The target was an odorant binding protein from the moth Dendrolimus, with this sequence: MKIQIVVLFSILVVVSRAERTPYHLPEKETENLLQVGSQCLTETNVPTETWDAIKKDKYEHDDIYKKFLFCMMTKLEFVDDQGHPIKNKLYGTFKEDDLKKVIDKCGADPKGDTPVDVTYSFYKCCIDNTNIRIAI

The starting design was a 91-residue helical minibinder: SEEERQRRQMRRLIRLARRLKREFRRMPRREREEFERLEREFMDVRGKDPRKAERVARKLLRIMAKHGVVESPDELTPQQMLTLLQIQFVV

In silico complex, binder last:
Amino acid sequence: MKIQIVVLFSILVVVSRAERTPYHLPEKETENLLQVGSQCLTETNVPTETWDAIKKDKYEHDDIYKKFLFCMMTKLEFVDDQGHPIKNKLYGTFKEDDLKKVIDKCGADPKGDTPVDVTYSFYKCCIDNTNIRIAI
Amino acid sequence: SEEERQRRQMRRLIRLARRLKREFRRMPRREREEFERLEREFMDVRGKDPRKAERVARKLLRIMAKHGVVESPDELTPQQMLTLLQIQFVV
């Protein structure tokens, strides 16, 4: 009984608990992240039974997960409605040069048949090429 | 502005979520089990039966008020309760 909600918040907190470096956002960005997260959880109609299992760090990325990620990324203005990264918003949030290089690399030509898929391809590339987790 | 109001509300909900986390560990087992049962019921009925969702949210708020997390059972709307329960896992 794997639950998408733990994984959904973990998308923005980055899933590895023990091996990743905490990346602290300013308070304003953290509040916005939580607000958008709450909105997107509601919009994707996550099943109620998943709440009791929300204690795990990682969850398989299924279609519901990818739709939630797209909802988050568009509301945060990290991607446009076609799933293409909005670099100035991403740089405004992730300021370190190493992170900006990953954003540039992963954002050059993310692949996918739908905006949801394009967004996930960008996200997956970023996660695979960084060692951070967003800490709340 | 509306954005500023939303941020103030989220800051409040974050504080309440942290307090709930602390006080939940201190609840007697029976109360923790009742709170968890009510959480599941709330999640089940929200979006389906608004009046029942409101009654369940009020029951949750009564437990929270008993333990000093909120000042009264009327402190949060059902939507604010939903947001609180959604963010408590990450704060």
């Amino acid at each position: 009984m794997k639950i998408q909600i733990v994984v959904l918040f973990s998308i923005l907190v980055v899933v590895s608990r023990a091996e990743r470096t905490p990346y602290h956002l300013p308070e304003k960005e953290t509040e916005n992240l939580l607000q958008v997260g709450s909105q997107c959880l509601t919009e994707t109609n996550v099943p109620t039974e998943t709440w009791d299992a929300i204690k795990k760090d990682k969850y398989e990325h299924d279609d519901i997960y990818k739709k939630f990620l797209f909802c988050m990324m568009t509301k945060l203005e990290f991607v446009d409605d076609q799933g293409h990264p909005i670099k100035n918003k991403l740089y405004g949030t992730f300021k370190e040069d190493d992170l900006k290089k990953v954003i540039d690399k992963c954002g050059a030509d993310p692949k996918g048949d739908t905006p949801v898929d394009v967004t996930y391809s960008f996200y997956k590339c970023c996660i695979d090429n960084t060692n951070i987790r967003i800490a709340i | 502005s509306e954005e500023e109001r939303q941020r103030r509300q989220m800051r409040r909900l974050i504080r309440l979520a942290r307090r709930l986390k602390r006080e939940f560990r201190r609840m007697p087992r029976r109360e923790r089990e009742e709170f968890e049962r009510l959480e599941r019921e709330f999640m089940d009925v929200r979006g389906k039966d608004p009046r029942k969702a409101e009654r369940v949210a009020r029951k949750l708020l009564r437990i929270m008020a008993k333990h000093g997390v909120v000042e009264s059972p009327d402190e949060l709307t059902p939507q604010q309760m939903l947001t609180l329960l959604q963010i408590q896992f990450v704060v």

The site lay mostly on the target's helices, where hydrophobic L34, L41 and W51 sat among polar residues such as E31, S38 and D52, and it extended to the target's last residue, I136. The binder met it with helices 1, 2 and 4. All structures and binding effects described here were predicted by a model, and none was measured in an experiment. Each round mutated the parent sequence, meaning the best design up to that point, and was judged against it.

## Round 1: Q86F/F89Q

The double mutation Q86F/F89Q, in helix 4, was strongly favored by the calculation. Binder Q86 had hydrogen-bonded to target S38 and rested against L41. The phenylalanine gave up that bond and lay across target L34, G37 and L41, where glycine's lack of a side chain plausibly left room for a ring. At binder position 89, glutamine kept the contact with target W51 and exchanged I54 for K55.

The binder also shifted, bringing its E39 and R40 into hydrogen bonds with target W51 and T48, respectively. This round alone could not divide the credit between the mutations, and both entered the parent sequence.

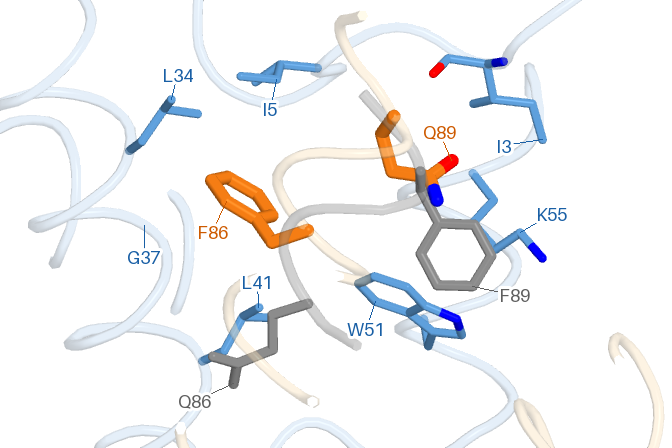
Q86F/F89Q, with old side chains gray, new ones orange, and target residues including L34, G37, L41, W51 and K55 blue. Each close-up shows one of several predicted models, with close polar atoms joined by dashes; the description keeps to bonds found in a majority of the models.

## Round 2: V90L

With V90L, near the end of helix 4, the modelled interaction got stronger. Valine had touched target I5 and I136 and made a backbone-to-backbone hydrogen bond with I136. Leucine kept the interactions with I136 and gained no new partner. Its longer hydrophobic side chain may have fitted better, though the contacts did not establish this. L90 was carried forward.

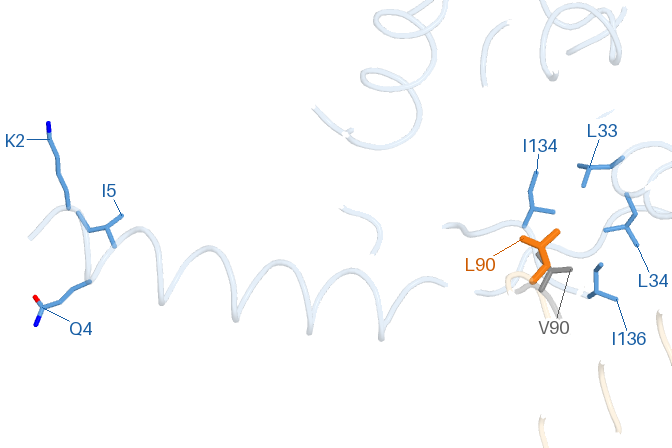
V90L among target residues including I5, L33, L34, I134 and I136.

## Round 3: E39D

E39D, in helix 2, was predicted to be very harmful. Binder E39 had formed a hydrogen bond with target W51 and a salt bridge with K55. Aspartate carries the same charge but is one methylene shorter, so it may have failed to reach them. That reading is tentative, because the variant could not be placed reliably on the target.

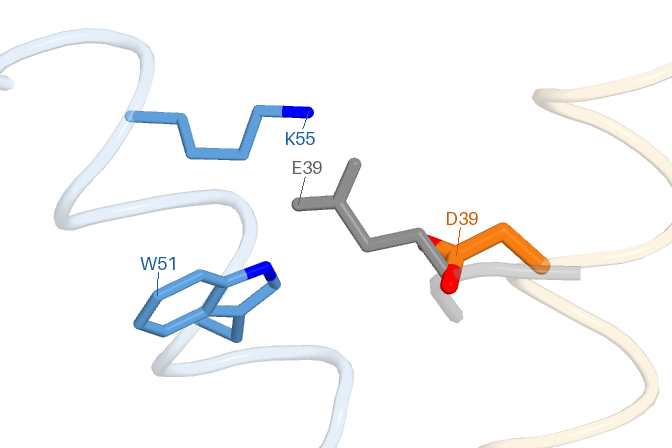
E39D laid onto the parent's pose, beside target W51 and K55.

## Round 4: Q89E

The helix 4 mutation Q89E left the modelled interaction essentially unchanged. Glutamate lay against target W51 and K55 just as glutamine had. A negative charge near a lysine might seem useful, but no salt bridge appeared, and the parent sequence kept Q89.

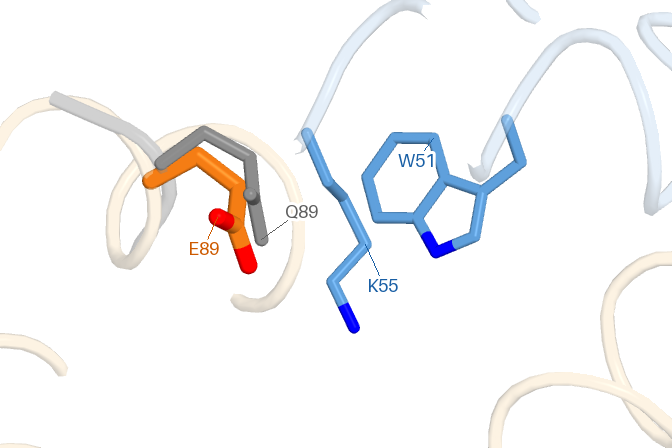
Q89E next to target W51 and K55.

## Round 5: Q89F/L90M

The Q89F/L90M variant was predicted to bind more weakly and was dropped. Back at binder position 89, phenylalanine touched target K55 but lost glutamine's contact with W51. Methionine at position 90 kept the backbone bond to target I136 and also reached L34 and I134. The loss at W51 may have outweighed those gains, but neither mutation was tested alone.

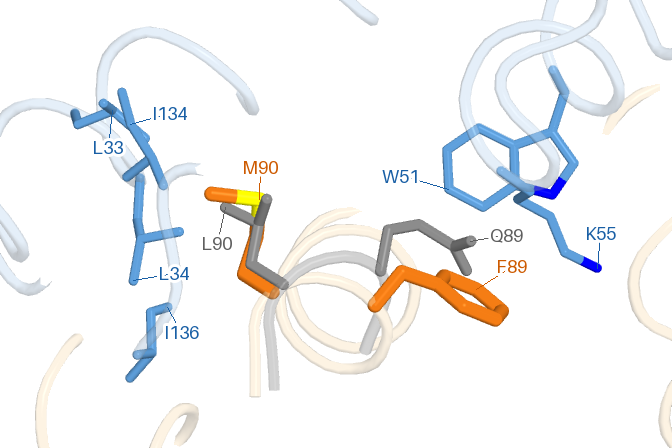
Q89F/L90M with target L33, L34, W51, K55, I134 and I136.

## Round 6: R46F

R46F, in helix 2, was predicted to be harmless but no improvement. Arginine had donated hydrogen bonds to the backbone of target L41 and V46, whereas phenylalanine leaned on T42. Elsewhere, binder L82 and E39 gained packing against target T42 and K55, while binder D44 lost its backbone bond to target T48. The new packing may have roughly offset the lost bonds. R46 stayed.

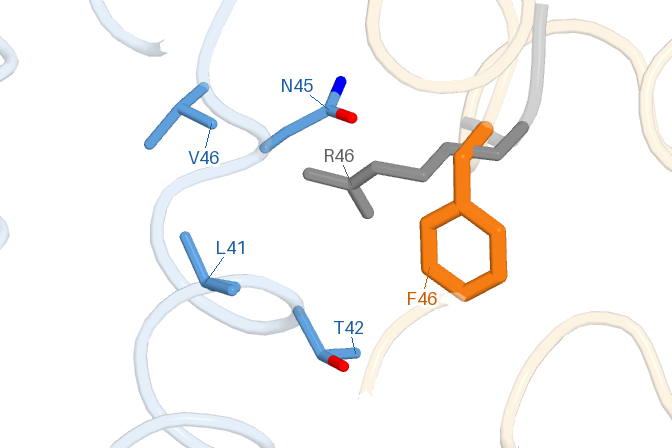
R46F near target L41, T42, N45 and V46.

## Round 7: R40Y

The calculation neither favored nor disfavored R40Y. This helix 2 residue touched target T48 and hydrogen-bonded to it through the backbone, and tyrosine preserved both interactions. It also met target D52 and K55, forming a hydrogen bond with D52. Added contacts need not improve a prediction, perhaps because polar groups must shed water to make them. The mutation was not kept.

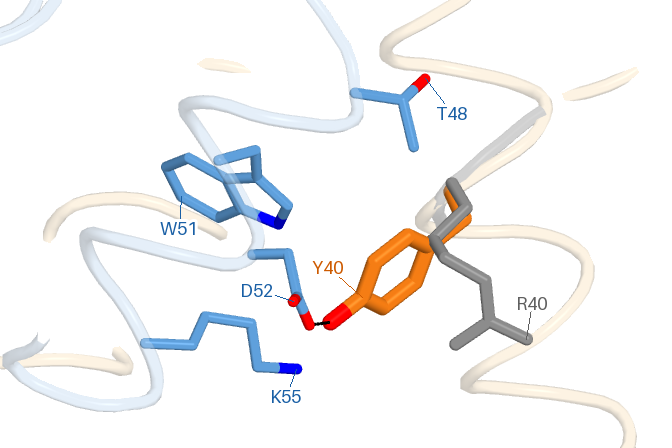
R40Y with target T48, W51, D52 and K55.

## Round 8: D44H/L82I

The modelled interaction got weaker with D44H/L82I, and both mutations were left behind. In helix 2, D44 had made a backbone hydrogen bond to target T48, which histidine only grazed. In helix 4, isoleucine still met target L41, as leucine had. The lost bond was the visible change, but altered branching at binder position 82 could also have contributed.

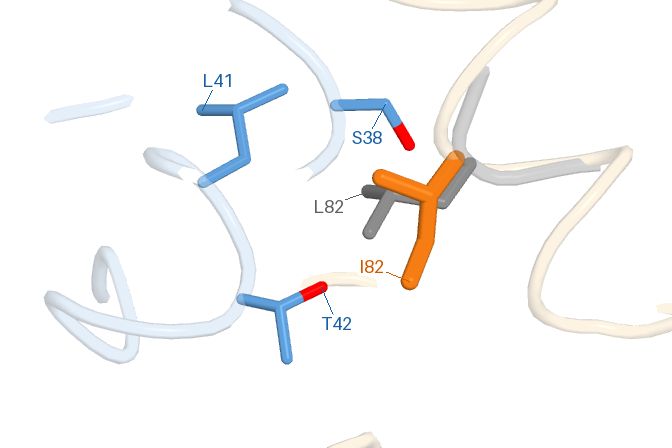
L82I beside target S38, L41 and T42.

## Round 9: R11I/E39K

R11I/E39K was strongly disfavored by the calculation. In helix 1, isoleucine lost arginine's salt bridge to target E31 and scarcely reached the surface. In helix 2, lysine made no lasting contact where glutamate had engaged target W51 and K55, and K55 may have repelled it. Binder R40 and D44 also lost their backbone bonds to target T48. A new salt bridge from binder R7 to target E27 evidently did not compensate, and the pair was discarded.

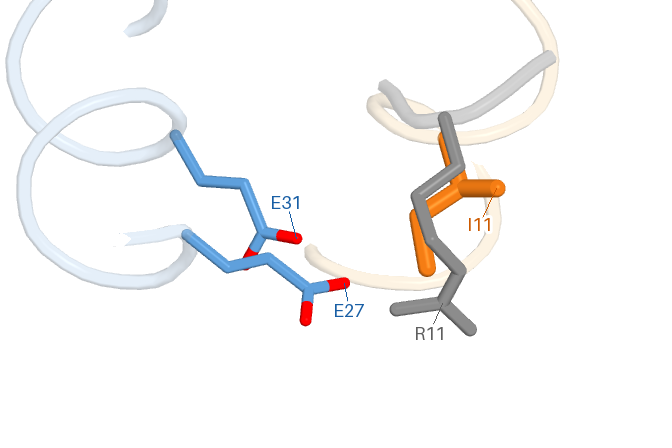
R11I near target E27 and E31.

## Round 10: L90N

L90N was predicted to be harmful. Asparagine retained both the contact with target I136 and the backbone hydrogen bond, and binder F86 even gained a contact with target W51, so the contacts did not explain the result. A polar amide was probably less suited than leucine to these hydrophobic surroundings. The parent sequence kept L90.

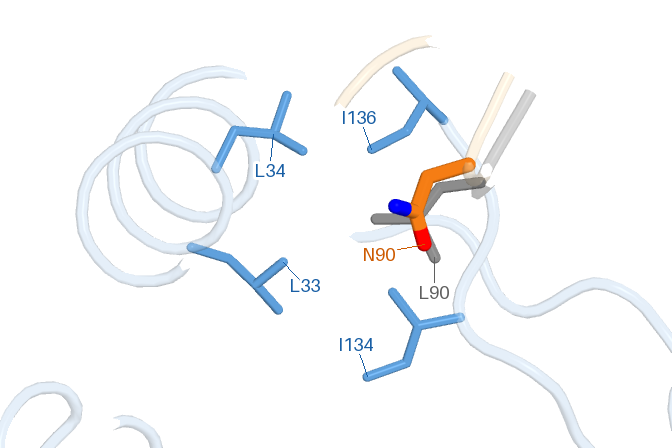
L90N among target L33, L34, I134 and I136.

## Round 11: T83Y

With T83Y in helix 4, the binder was predicted to bind much more weakly. Threonine had sat against target S38 and hydrogen-bonded to it. Tyrosine stayed in contact but lost the bond, and binder Q79 lost its own bond to the same serine. The large ring likely disrupted a compact polar arrangement that suited a short hydroxyl side chain, and T83 was retained.

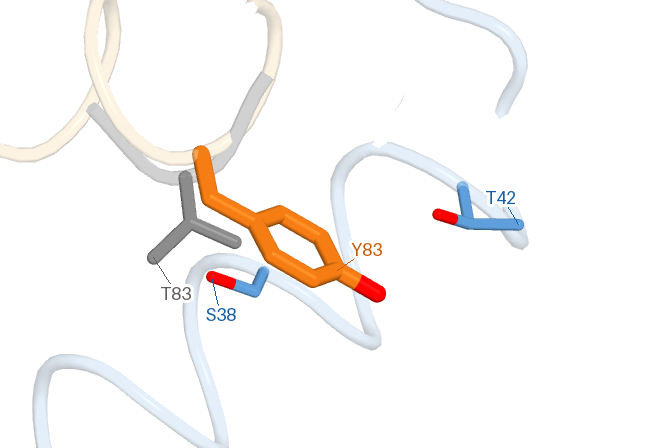
T83Y beside target S38 and T42.

## Round 12: E39F

The calculation disfavored E39F, which was not carried forward. Phenylalanine rested against target W51 but could replace neither glutamate's hydrogen bond to it nor the salt bridge to K55. Nearby contacts rearranged, with binder R46 now reaching target N45. Together with the aspartate and lysine variants, this suggested that binder position 39 needed both negative charge and reach.

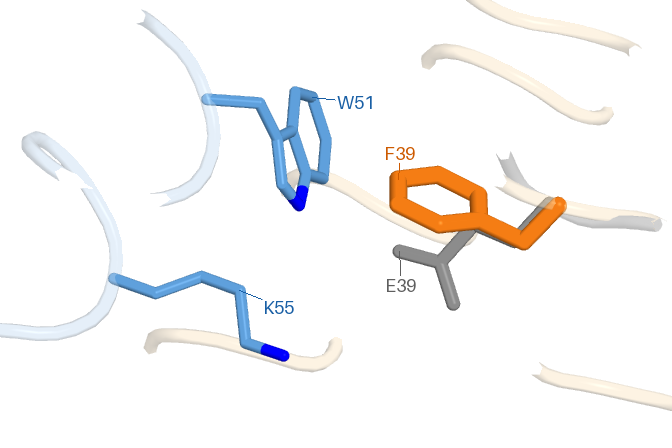
E39F next to target W51 and K55.

## Round 13: M10Y/R11Y

M10Y/R11Y, in helix 1, weakened the modelled interaction. Binder M10 had lain across target E31, L34 and Q35, and tyrosine kept only L34 and Q35. Binder Y11 hydrogen-bonded to target E27 in place of arginine's salt bridge to E31. Both positions thus let go of E31, a possible cause even though binder R7 came to rest against it. Neither mutation was kept.

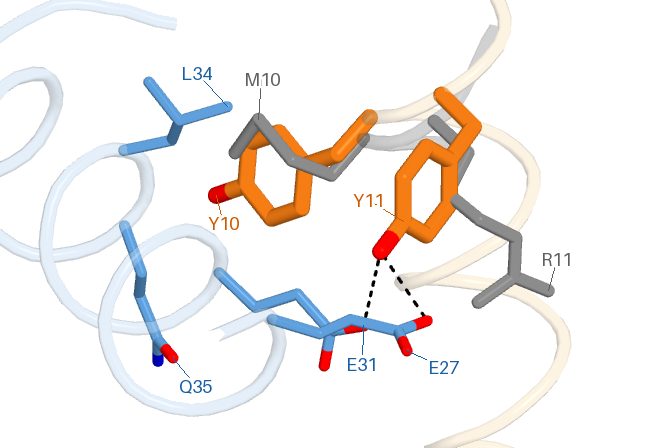
M10Y/R11Y with target E27, E31, L34 and Q35.

## Round 14: R7F/L90W

The pair R7F/L90W was predicted to be harmful and was set aside. In helix 1, phenylalanine settled against target E31, which arginine had only brushed. In helix 4, tryptophan added target L33, L34 and I134 to the existing I136 contact, but neighboring binder Q89 lost touch with target W51. Tryptophan may have been too bulky, although its effect could not be separated from that of R7F.

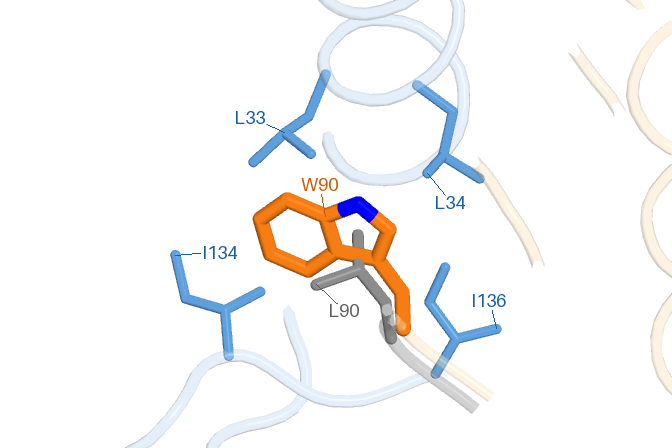
L90W among target L33, L34, I134 and I136.

## Round 15: L82V

The L82V variant was predicted to bind more weakly. Both side chains touched target L41, so no lost partner accounted for the difference. Valine is shorter and, like the isoleucine of round 8, branches at the beta carbon, which helices accommodate less well. Looser packing or a less stable helix 4 could have been responsible, and L82 stayed.

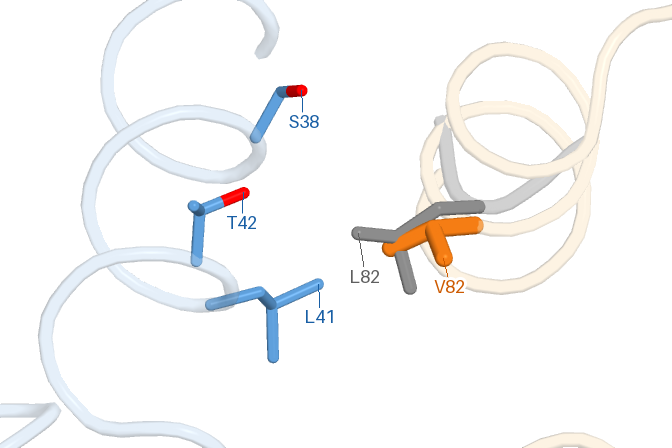
L82V near target S38, L41 and T42.

## Round 16: F86Q

F86Q restored the starting residue, and the modelled interaction got much weaker. Phenylalanine had nestled among target L34, G37, L41 and F68. Glutamine kept only L41 from that group and hydrogen-bonded to target S38 and T42. The binder shifted, its M10 leaving target E31 and L34 and its E39 losing the bond to target W51.

This reversal isolated part of round 1 and suggested that the ring anchored the whole pose in a way that hydrogen bonds here did not. F86 remained in the parent sequence.

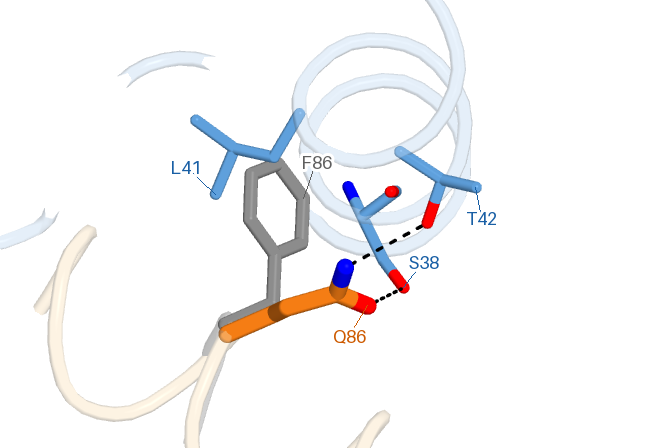
F86Q, with the parent binder laid onto the new pose, beside target S38, L41 and T42.

## Round 17: L82N

L82N was strongly disfavored by the calculation and was rejected. Leucine had pressed against target L41, whereas asparagine made only glancing contact with S38, L41 and T42. Hydrogen bonds from binder R46 to the target's L41 backbone and from binder Q79 to target S38 also disappeared. Leucine's hydrophobic contact may therefore have helped hold the surrounding polar groups in place.

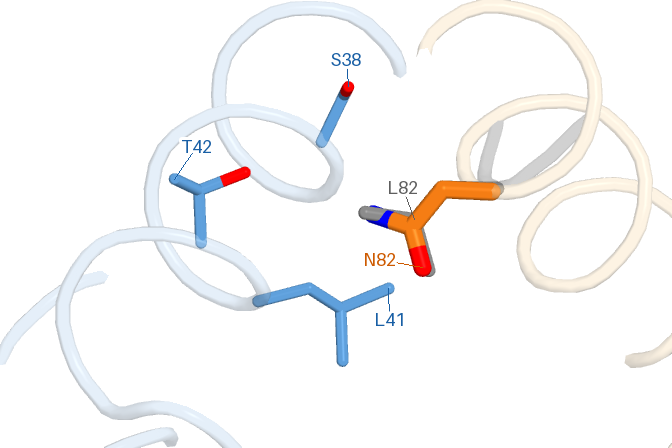
L82N with target S38, L41 and T42.

## Round 18: L90F

L90F was predicted to be helpful and entered the parent sequence. Phenylalanine preserved leucine's contact and backbone bond with target I136 while extending to L33, L34 and I134. Binder F86 also gained a contact with target M72. The new ring reached the same residues as tryptophan had, but binder Q89 stayed against target W51, suggesting that phenylalanine filled this hydrophobic patch without disturbing its neighbors.

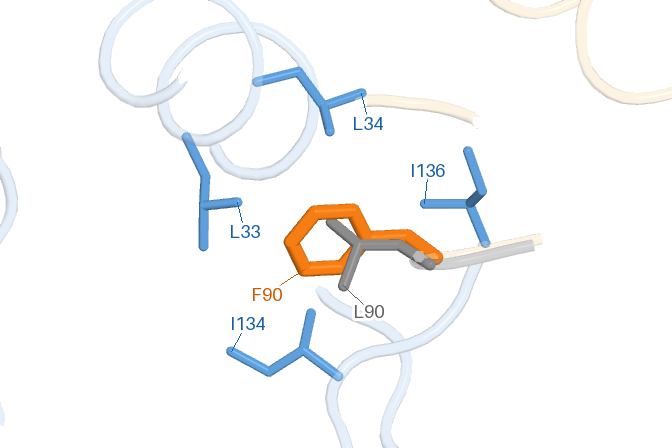
L90F among target L33, L34, I134 and I136.

## Round 19: M10H/R11N

With M10H/R11N, the modelled interaction got weaker. Histidine kept methionine's partners and added a hydrogen bond to target E31, but asparagine lost arginine's salt bridge to E31 and found no stable replacement. Binder F86 also slipped away from target F68 and M72. As in rounds 9 and 13, losing the salt bridge was a plausible cause, although R11 was never mutated alone. The parent sequence was unchanged.

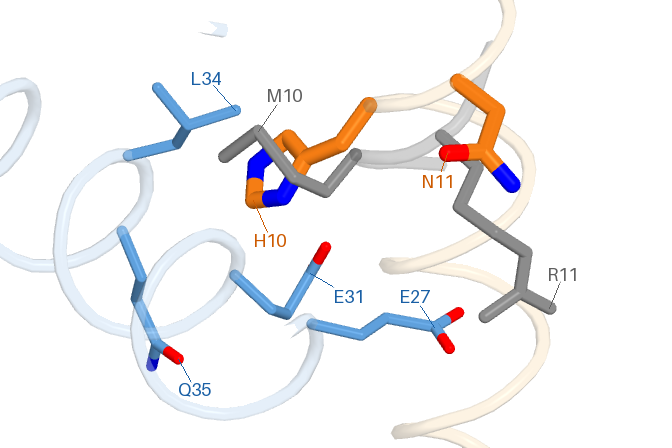
M10H/R11N near target E27, E31, L34 and Q35.

## The final design

The best design came from round 18 and differed from the start by Q86F/F89Q/V90F. It was predicted to bind much more tightly than the starting design, and its interface was modelled with confidence.

Its sequence was: SEEERQRRQMRRLIRLARRLKREFRRMPRREREEFERLEREFMDVRGKDPRKAERVARKLLRIMAKHGVVESPDELTPQQMLTLLFIQQFV

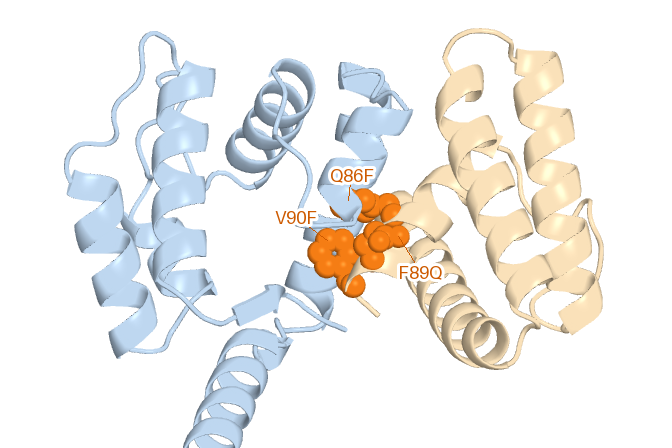
The final complex, with the target pale blue, the binder pale orange, and the side chains changed by Q86F/F89Q/V90F as orange spheres.

## What this target wants from a binder

The predictions favored a hydrophobic face on binder helix 4. Phenylalanine at position 86 covered the target patch around L34, G37 and L41, phenylalanine at 90 met target L33, L34, I134 and I136, and leucine at 82 lay against target L41. Polar amides were disfavored at all three positions, as was valine at 82.

Around that face, the predictions favored polar side chains of suitable length: a small threonine at binder position 83 for target S38, glutamate at 39 for target W51 and K55, and probably arginine at 11 for target E31. They argued against a bulky ring at 83 and against shortening E39 or removing its negative charge. Binder positions 40, 46 and 89 each tolerated the single substitution tried, without gain. Extra contacts alone were a poor guide, and the calculation appeared to reward side chains that fitted the hydrophobic patches while leaving the neighboring polar bonds intact.